Interviewer: The target is UPF0122 protein GX834_04245 from a Clostridiaceae bacterium: MNEMIDPESKHLHICTLLDFYGSLLNDKQREMMTLFYYEDLSLFEISQIKNVSRQAVNSGVHRAVLKLEEFDRELNLVEIFSRNEVLKARLEGAIARSSWPEVEQVLSDWQEVEEPGKGIER

The starting binder is a nanobody, numbered sequentially along its chain: QVQLQESGGGLVQAGGSLRLSCAASGTTFNEVLDGWYRQAPGKEREFVAAINVYGTTTYADSVKGRFTISRDNAKNTVYLQMNSLKPEDTAVYYCAVLASNRRGSGIVTYWGQGTQVTVSS

Backbone model:
Amino acid sequence: MNEMIDPESKHLHICTLLDFYGSLLNDKQREMMTLFYYEDLSLFEISQIKNVSRQAVNSGVHRAVLKLEEFDRELNLVEIFSRNEVLKARLEGAIARSSWPEVEQVLSDWQEVEEPGKGIER
Amino acid sequence: QVQLQESGGGLVQAGGSLRLSCAASGTTFNEVLDGWYRQAPGKEREFVAAINVYGTTTYADSVKGRFTISRDNAKNTVYLQMNSLKPEDTAVYYCAVLASNRRGSGIVTYWGQGTQVTVSS
């Protein structure tokens, strides 16, 4: 059975983008995105709070998602943060097992994913 | 206790330059994202510039080519070099840092107090 694209997984992804890049949005977009994604208000409920049409809310949310996605294409924080959390979890496991070969492997992998010229001085 | 302190603001003639600094204590830059924002009277706060953990930068269209964000990790300081200043750049400038919560999950944002930049024609 093929894995379905889960609407809740898409929602979580956009919340993650909002965690990283919400401050790069203007105040109106950020508030609307907070109401829709963090507080789970409907387009109708937001339209009542903001005294605008549901179409305006929907359009504003859509444009803000596109901006968040563009910021991530430029700054890559979702991948950077995710990769570092995986490496951290592997390191913690290696330490718990007292496995120095695993610790060395994790540290080696961590070095290799750092960008050239921004990480280790050689 | 986390504190961000901006400095370097002031009054400058159009076409001039200023360099803003933001020094941090109780947290470090270079964890997730560091940035500069501004707010003019009666306007929404707007994004100006950001720099990620690897030094990759992005800028608002209105300042691209004129402003440069940079970071000195040894001094725990972020800078905004502002050149070719225009009256439209007049605003209170804020620095901000996104840091990871070391004891839990999530991202915490810390804001500076702001420094006034006034560009006269």

How does it sit?

Designer: Every structure and outcome here is a computed prediction, with nothing measured in an assay. The binder's CDR1 and CDR2 loops cover the target's helical residues Leu75, Leu77 and Ile80, while CDR3 meets Phe20 and Phe81. Framework Tyr37 hydrogen-bonds to target Ser23, and framework Phe47 rests against target Leu24.

Interviewer: What happens with tryptophan in place of the binder's Leu33, valine in place of Tyr54 and alanine in place of Gly55?

Designer: Leu33, in CDR1, touches target Leu75 and Leu77. In CDR2, Tyr54 contacts target Ile80, Glu114 and Lys118 and hydrogen-bonds to Arg83, while Gly55 has no lasting partner. The variant comes out far behind in the prediction, with no reliable placement. Tryptophan may crowd the leucines.

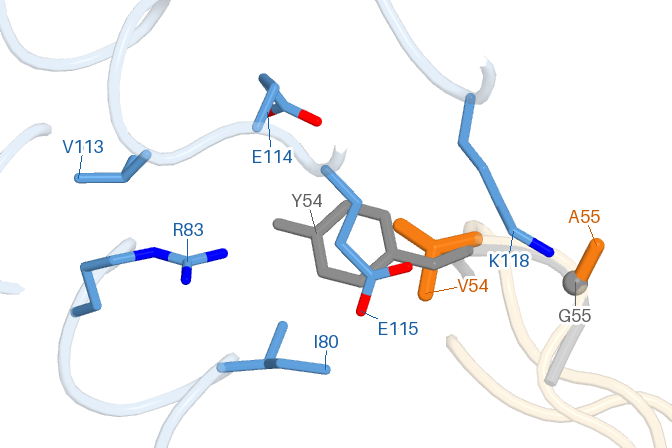
Valine at 54 and alanine at 55, overlaid on the earlier pose near target Ile80 and Arg83, with old side chains gray, new ones orange and target residues blue. These views use one predicted model apiece and draw its polar contacts as dashes; the text counts only contacts that most of the models share.

Interviewer: And proline in place of Leu33, aspartate in place of Thr58, tryptophan in place of Arg102?

Designer: Leu33 covers the target leucines, CDR2's Thr58 touches target Leu75 and hydrogen-bonds to Glu74, and CDR3's Arg102 grazes target Lys88. This comes out far behind, its position uncertain. Aspartate could repel Glu74.

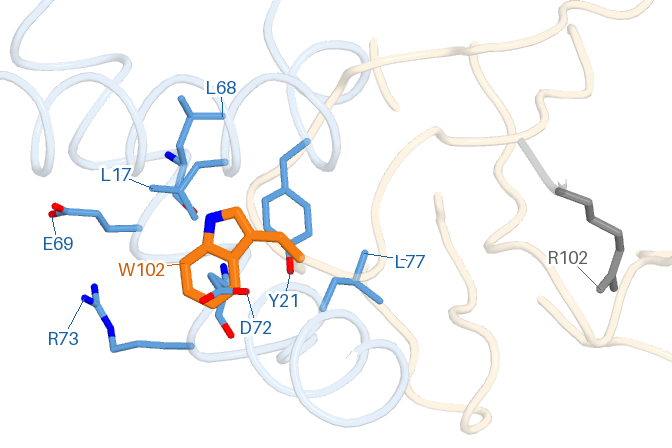
Tryptophan at 102, overlaid near target Tyr21 and Asp72.

Interviewer: Isoleucine in place of Leu33, tyrosine in place of Val53, aspartate in place of Tyr54, alanine in place of Gly55?

Designer: Val53 shares target Ile80 with Tyr54. The prediction puts this far behind, without a dependable pose. Aspartate may sit poorly near target Glu114.

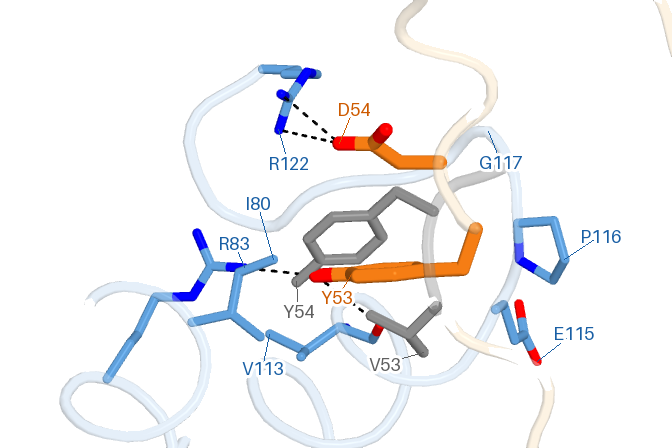
Aspartate at 54 and tyrosine at 53, near target Ile80 and Arg83.

Interviewer: What about leucine in place of Val53, asparagine in place of Tyr54 and isoleucine in place of Thr58?

Designer: The originals hold target Ile80, Arg83 and Glu74, among others. The variant comes out behind. Ile58 meets target Phe71, Glu74 and Leu75, but Leu53 loses contact and Asn54 only brushes Ile80 and Lys118. Thinner coverage of Ile80 may contribute.

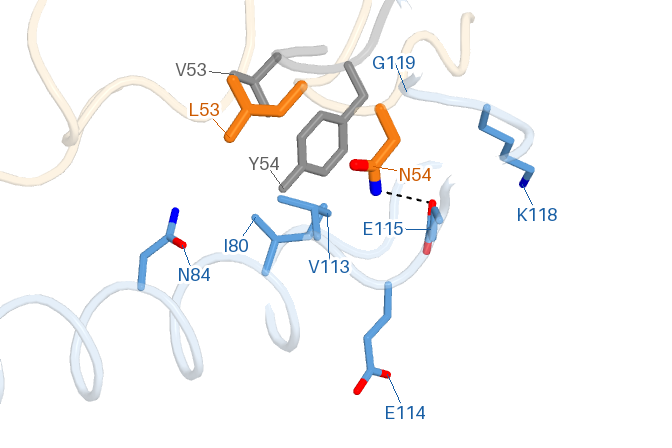
Asparagine at 54 and leucine at 53, near target Ile80 and Glu114.

Interviewer: Phenylalanine in place of Asn52, glutamine in place of Tyr54, glycine in place of Leu98?

Designer: CDR2's Asn52 hydrogen-bonds to target Leu75's backbone, and CDR3's Leu98 grazes target Phe20. This lands far behind, with no clear pose. Phenylalanine's side chain cannot make that bond.

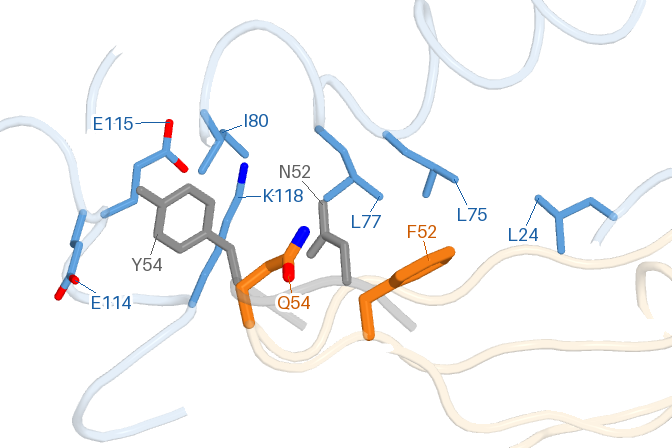
Glutamine at 54 and phenylalanine at 52, near target Leu75 and Ile80.

Interviewer: Suppose arginine goes in place of both Asn52 and Gly55, leucine in place of Arg102, and tyrosine in place of Ile107?

Designer: Besides Asn52, the main contact here is CDR3's Ile107, against target Phe20 and Phe81. The variant comes out far behind and has no settled position. Long, charged arginines may fit poorly beside the target's leucines.

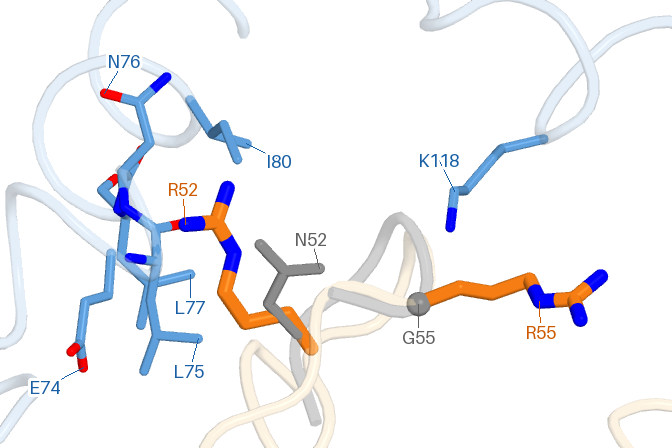
Arginines at 52 and 55, overlaid near target Leu75 and Asn76.

Interviewer: Arginine in place of Leu33, glycine in place of Val53, proline in place of Ile107?

Designer: All three originals touch hydrophobic target residues. Far behind in the prediction, this lacks a credible pose. Burying a charge against Leu75 and Leu77 would probably be costly.

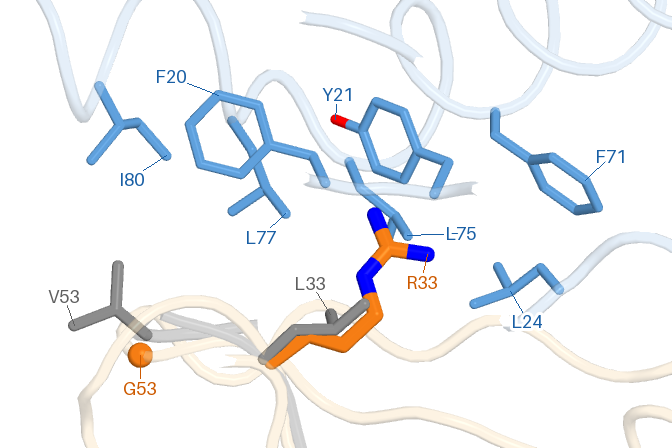
Arginine at 33 and glycine at 53, overlaid near target Leu75, Leu77 and Ile80.

Interviewer: How about methionine in place of Leu33, arginine in place of Tyr54 and isoleucine in place of Leu98?

Designer: These touch the target's leucines, Arg83 region and Phe20, respectively. The result comes out far behind, with placement unresolved. The new arginine might repel Arg83.

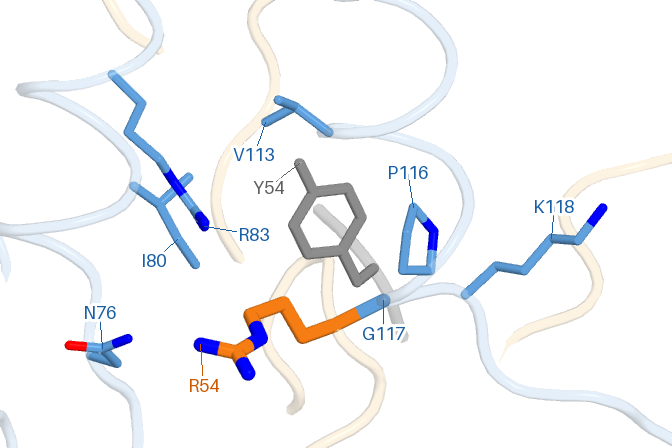
Arginine at 54, near target Arg83 and Lys118.

Interviewer: Threonine in place of Leu33, arginine in place of Asn52, valine in place of Thr56, glycine in place of Thr58?

Designer: All four originals touch target Leu75, CDR2's Thr56 only lightly. The variant comes out far behind, without a trustworthy pose, perhaps because so much around Leu75 changes together.

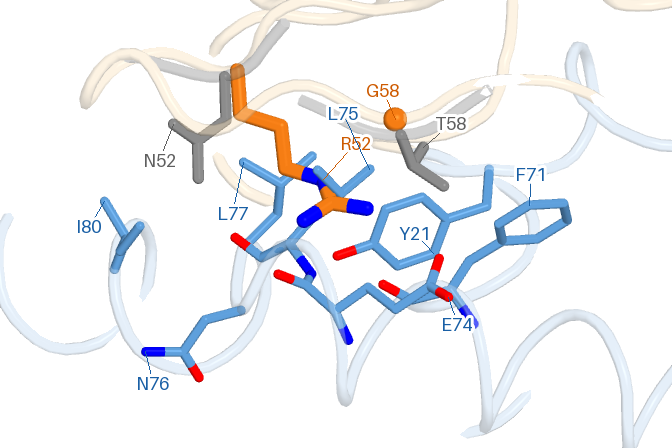
Arginine at 52 and glycine at 58, overlaid near target Glu74 and Leu75.

Interviewer: Proline in place of Gly55, valine in place of Thr56, glutamate in place of Leu98?

Designer: The originals make faint contact at most. Even so, this falls far behind, with no firm placement. Lost contacts hardly explain it, though proline could distort CDR2.

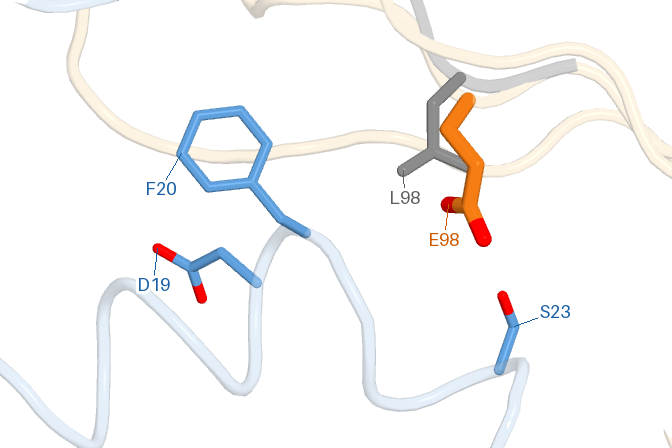
Glutamate at 98, overlaid near target Asp19 and Phe20.

Interviewer: Take phenylalanine in place of Val53, valine in place of both Tyr54 and Thr58, and arginine in place of Ser100.

Designer: The CDR2 residues hold target Ile80, Arg83 and Glu74, while CDR3's Ser100 skims Phe81. This comes out behind. Phe53 keeps Ile80, Val58 adds Phe71, Arg100 leans on Phe81 and Ile107 gains Asp19, but Val54 only grazes Lys118. Losses at 54 may outweigh the gains.

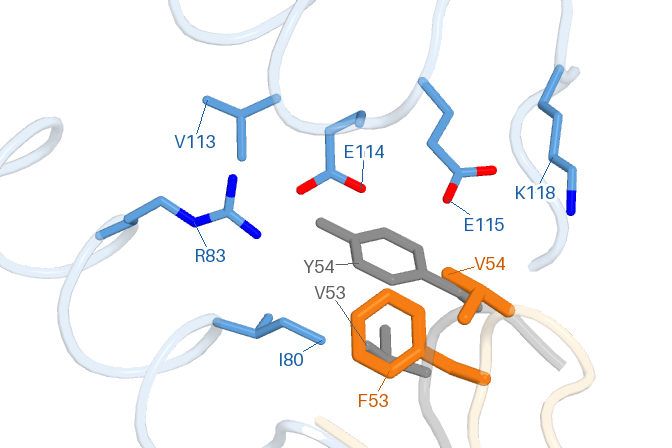
Valine at 54 and phenylalanine at 53, near target Ile80 and Lys118.

Interviewer: Asparagine in place of Tyr54, tyrosine in place of Gly55, glycine in place of Leu98?

Designer: Of these, only Tyr54 makes substantial contact, around target Ile80. The prediction leaves this far behind, its pose in doubt. Asn54 appeared earlier in a milder setback, so the changes at 55 and 98 are suspects.

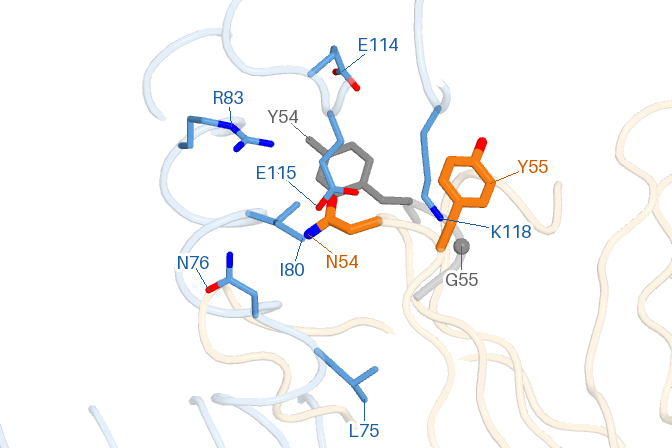
Asparagine at 54 and tyrosine at 55, overlaid near target Asn76 and Ile80.

Interviewer: Serine in place of Val53, histidine in place of Tyr54, proline in place of Arg102, glycine in place of Ser105?

Designer: The first pair cover target Ile80, Arg102 grazes Lys88, and CDR3's Ser105 has no regular partner. This comes out ahead and becomes the working design, keeping all four changes. His54 retains Ile80 and hydrogen-bonds to target Glu114, Ser53 brushes Ile80, and Pro102 and Gly105 make no steady contact. Histidine's polar ring plausibly suits that mixed surface, but no change is isolated.

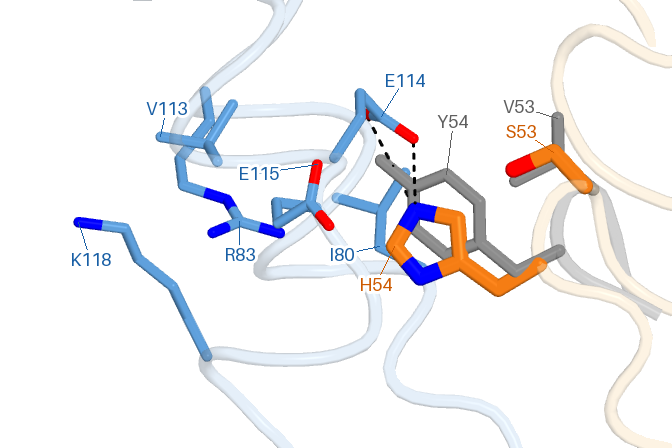
Histidine at 54 and serine at 53, near target Ile80 and Glu114.

Interviewer: From there, serine in place of both Glu31 and Thr57, aspartate in place of Asn52, asparagine in place of Ser53?

Designer: Asn52 bonds to target Leu75's backbone. CDR1's Glu31, CDR2's Thr57 and Ser53 graze target Lys88, Leu75 and Ile80, respectively. The variant comes out far behind the working design, with no convincing pose. Aspartate lacks asparagine's hydrogen-bond donor, which may matter.

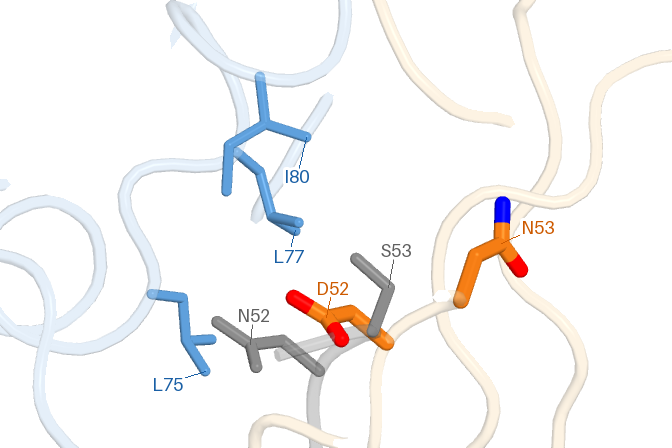
Aspartate at 52 and asparagine at 53, near target Leu75 and Ile80.

Interviewer: Valine in place of both Leu33 and Ile107, leucine in place of Thr57, isoleucine in place of Leu98?

Designer: Leu33 touches target Leu77, Ile107 meets Phe20 and Phe81, and the others make glancing contact. This too comes out far behind, without a reliable pose. The changes are mild, so side-chain shape may matter as well as hydrophobicity.

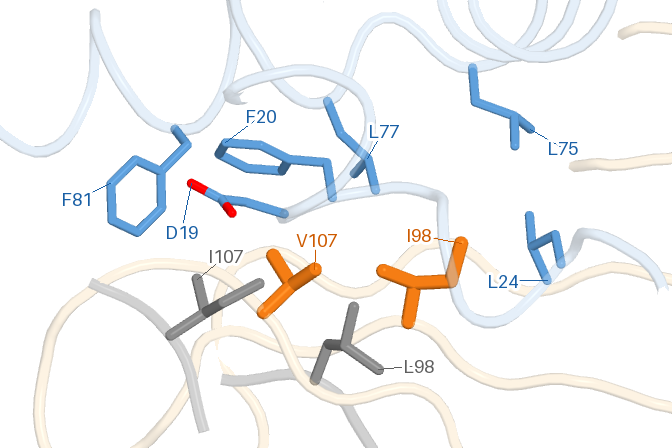
Valine at 107 and isoleucine at 98, near target Phe20 and Phe81.

Interviewer: Isoleucine in place of Glu31, valine in place of His54, leucine in place of Gly106?

Designer: His54 holds target Ile80 and Glu114, while Glu31 skims Lys88 and CDR3's Gly106 skims Phe81. It comes out about level, so the working design stays. Val54 rests against Glu114, Ser100 gains Phe81, and Ile31 and Leu106 have no steady partners. Histidine's hydrogen bond seems dispensable here.

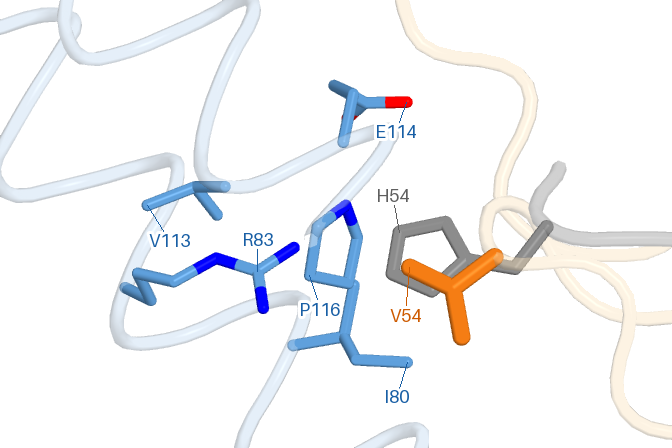
Valine at 54, near target Ile80 and Glu114.

Interviewer: And glycine in place of Thr56, alanine in place of Thr58, arginine in place of Ser100?

Designer: Thr56 brushes target Glu74 and Leu75, Thr58 touches Phe71 and Leu75 and bonds to Glu74, and Ser100 skims Phe81 and Lys88. The variant comes out ahead in the prediction, and all three changes stay. Gly56 and Ala58 keep the same neighbours without that bond, and Arg100 lies against Phe81. Framework Asp61 gains a salt bridge to target Lys67, while binder Val32 loses Phe20 and Ile107 loses Phe81. Smaller side chains may let CDR2 settle differently, though the credit cannot be divided.

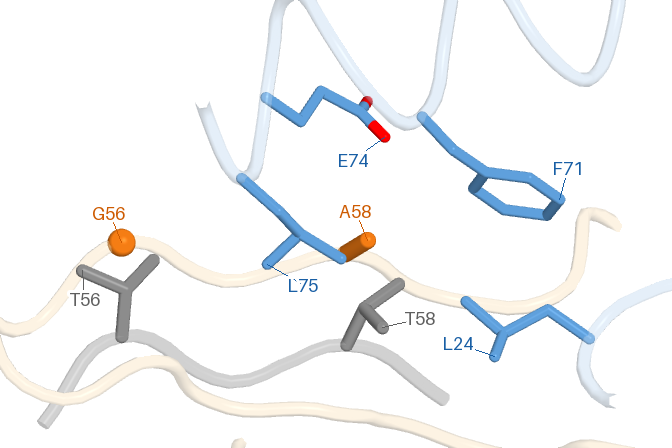
Alanine at 58 and glycine at 56, near target Phe71, Glu74 and Leu75.

Interviewer: Which design is best overall?

Designer: That one, far ahead of the start in the prediction, with moderate confidence in its interface: QVQLQESGGGLVQAGGSLRLSCAASGTTFNEVLDGWYRQAPGKEREFVAAINSHGGTAYADSVKGRFTISRDNAKNTVYLQMNSLKPEDTAVYYCAVLARNPRGGGIVTYWGQGTQVTVSS

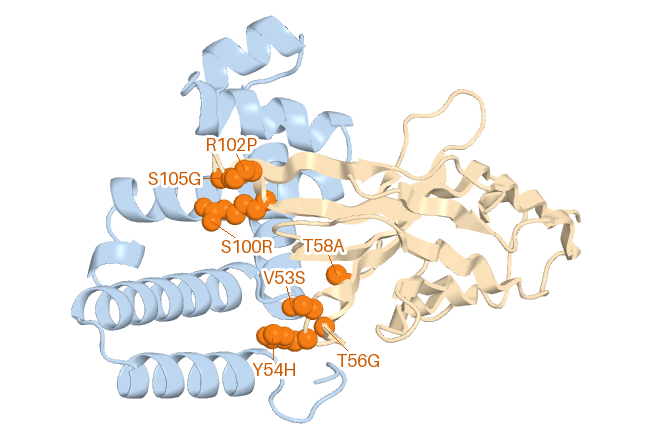
The final complex, with target pale blue, binder pale orange and side chains differing from the start as orange spheres.

Interviewer: What does this target want from a binder?

Designer: The predictions favor hydrophobic coverage: binder Val32 and Leu33 at target Leu77, Phe47 and a small Ala58 at Phe71, and Ile107 at Phe20. Asn52 supplies a hydrogen bond to Leu75's backbone, and Tyr37 one to Ser23. His54 suits Ile80 and Glu114, though valine can serve, and Arg100 covers Phe81, though it also appears in a losing variant. Framework Asp61 and Lys64 pair with target Lys67 and Glu70.

They disfavor replacing binder Leu33, Asn52, Gly55, Leu98 or Ile107. Every variant altering any of these comes out far behind, although always with other changes alongside.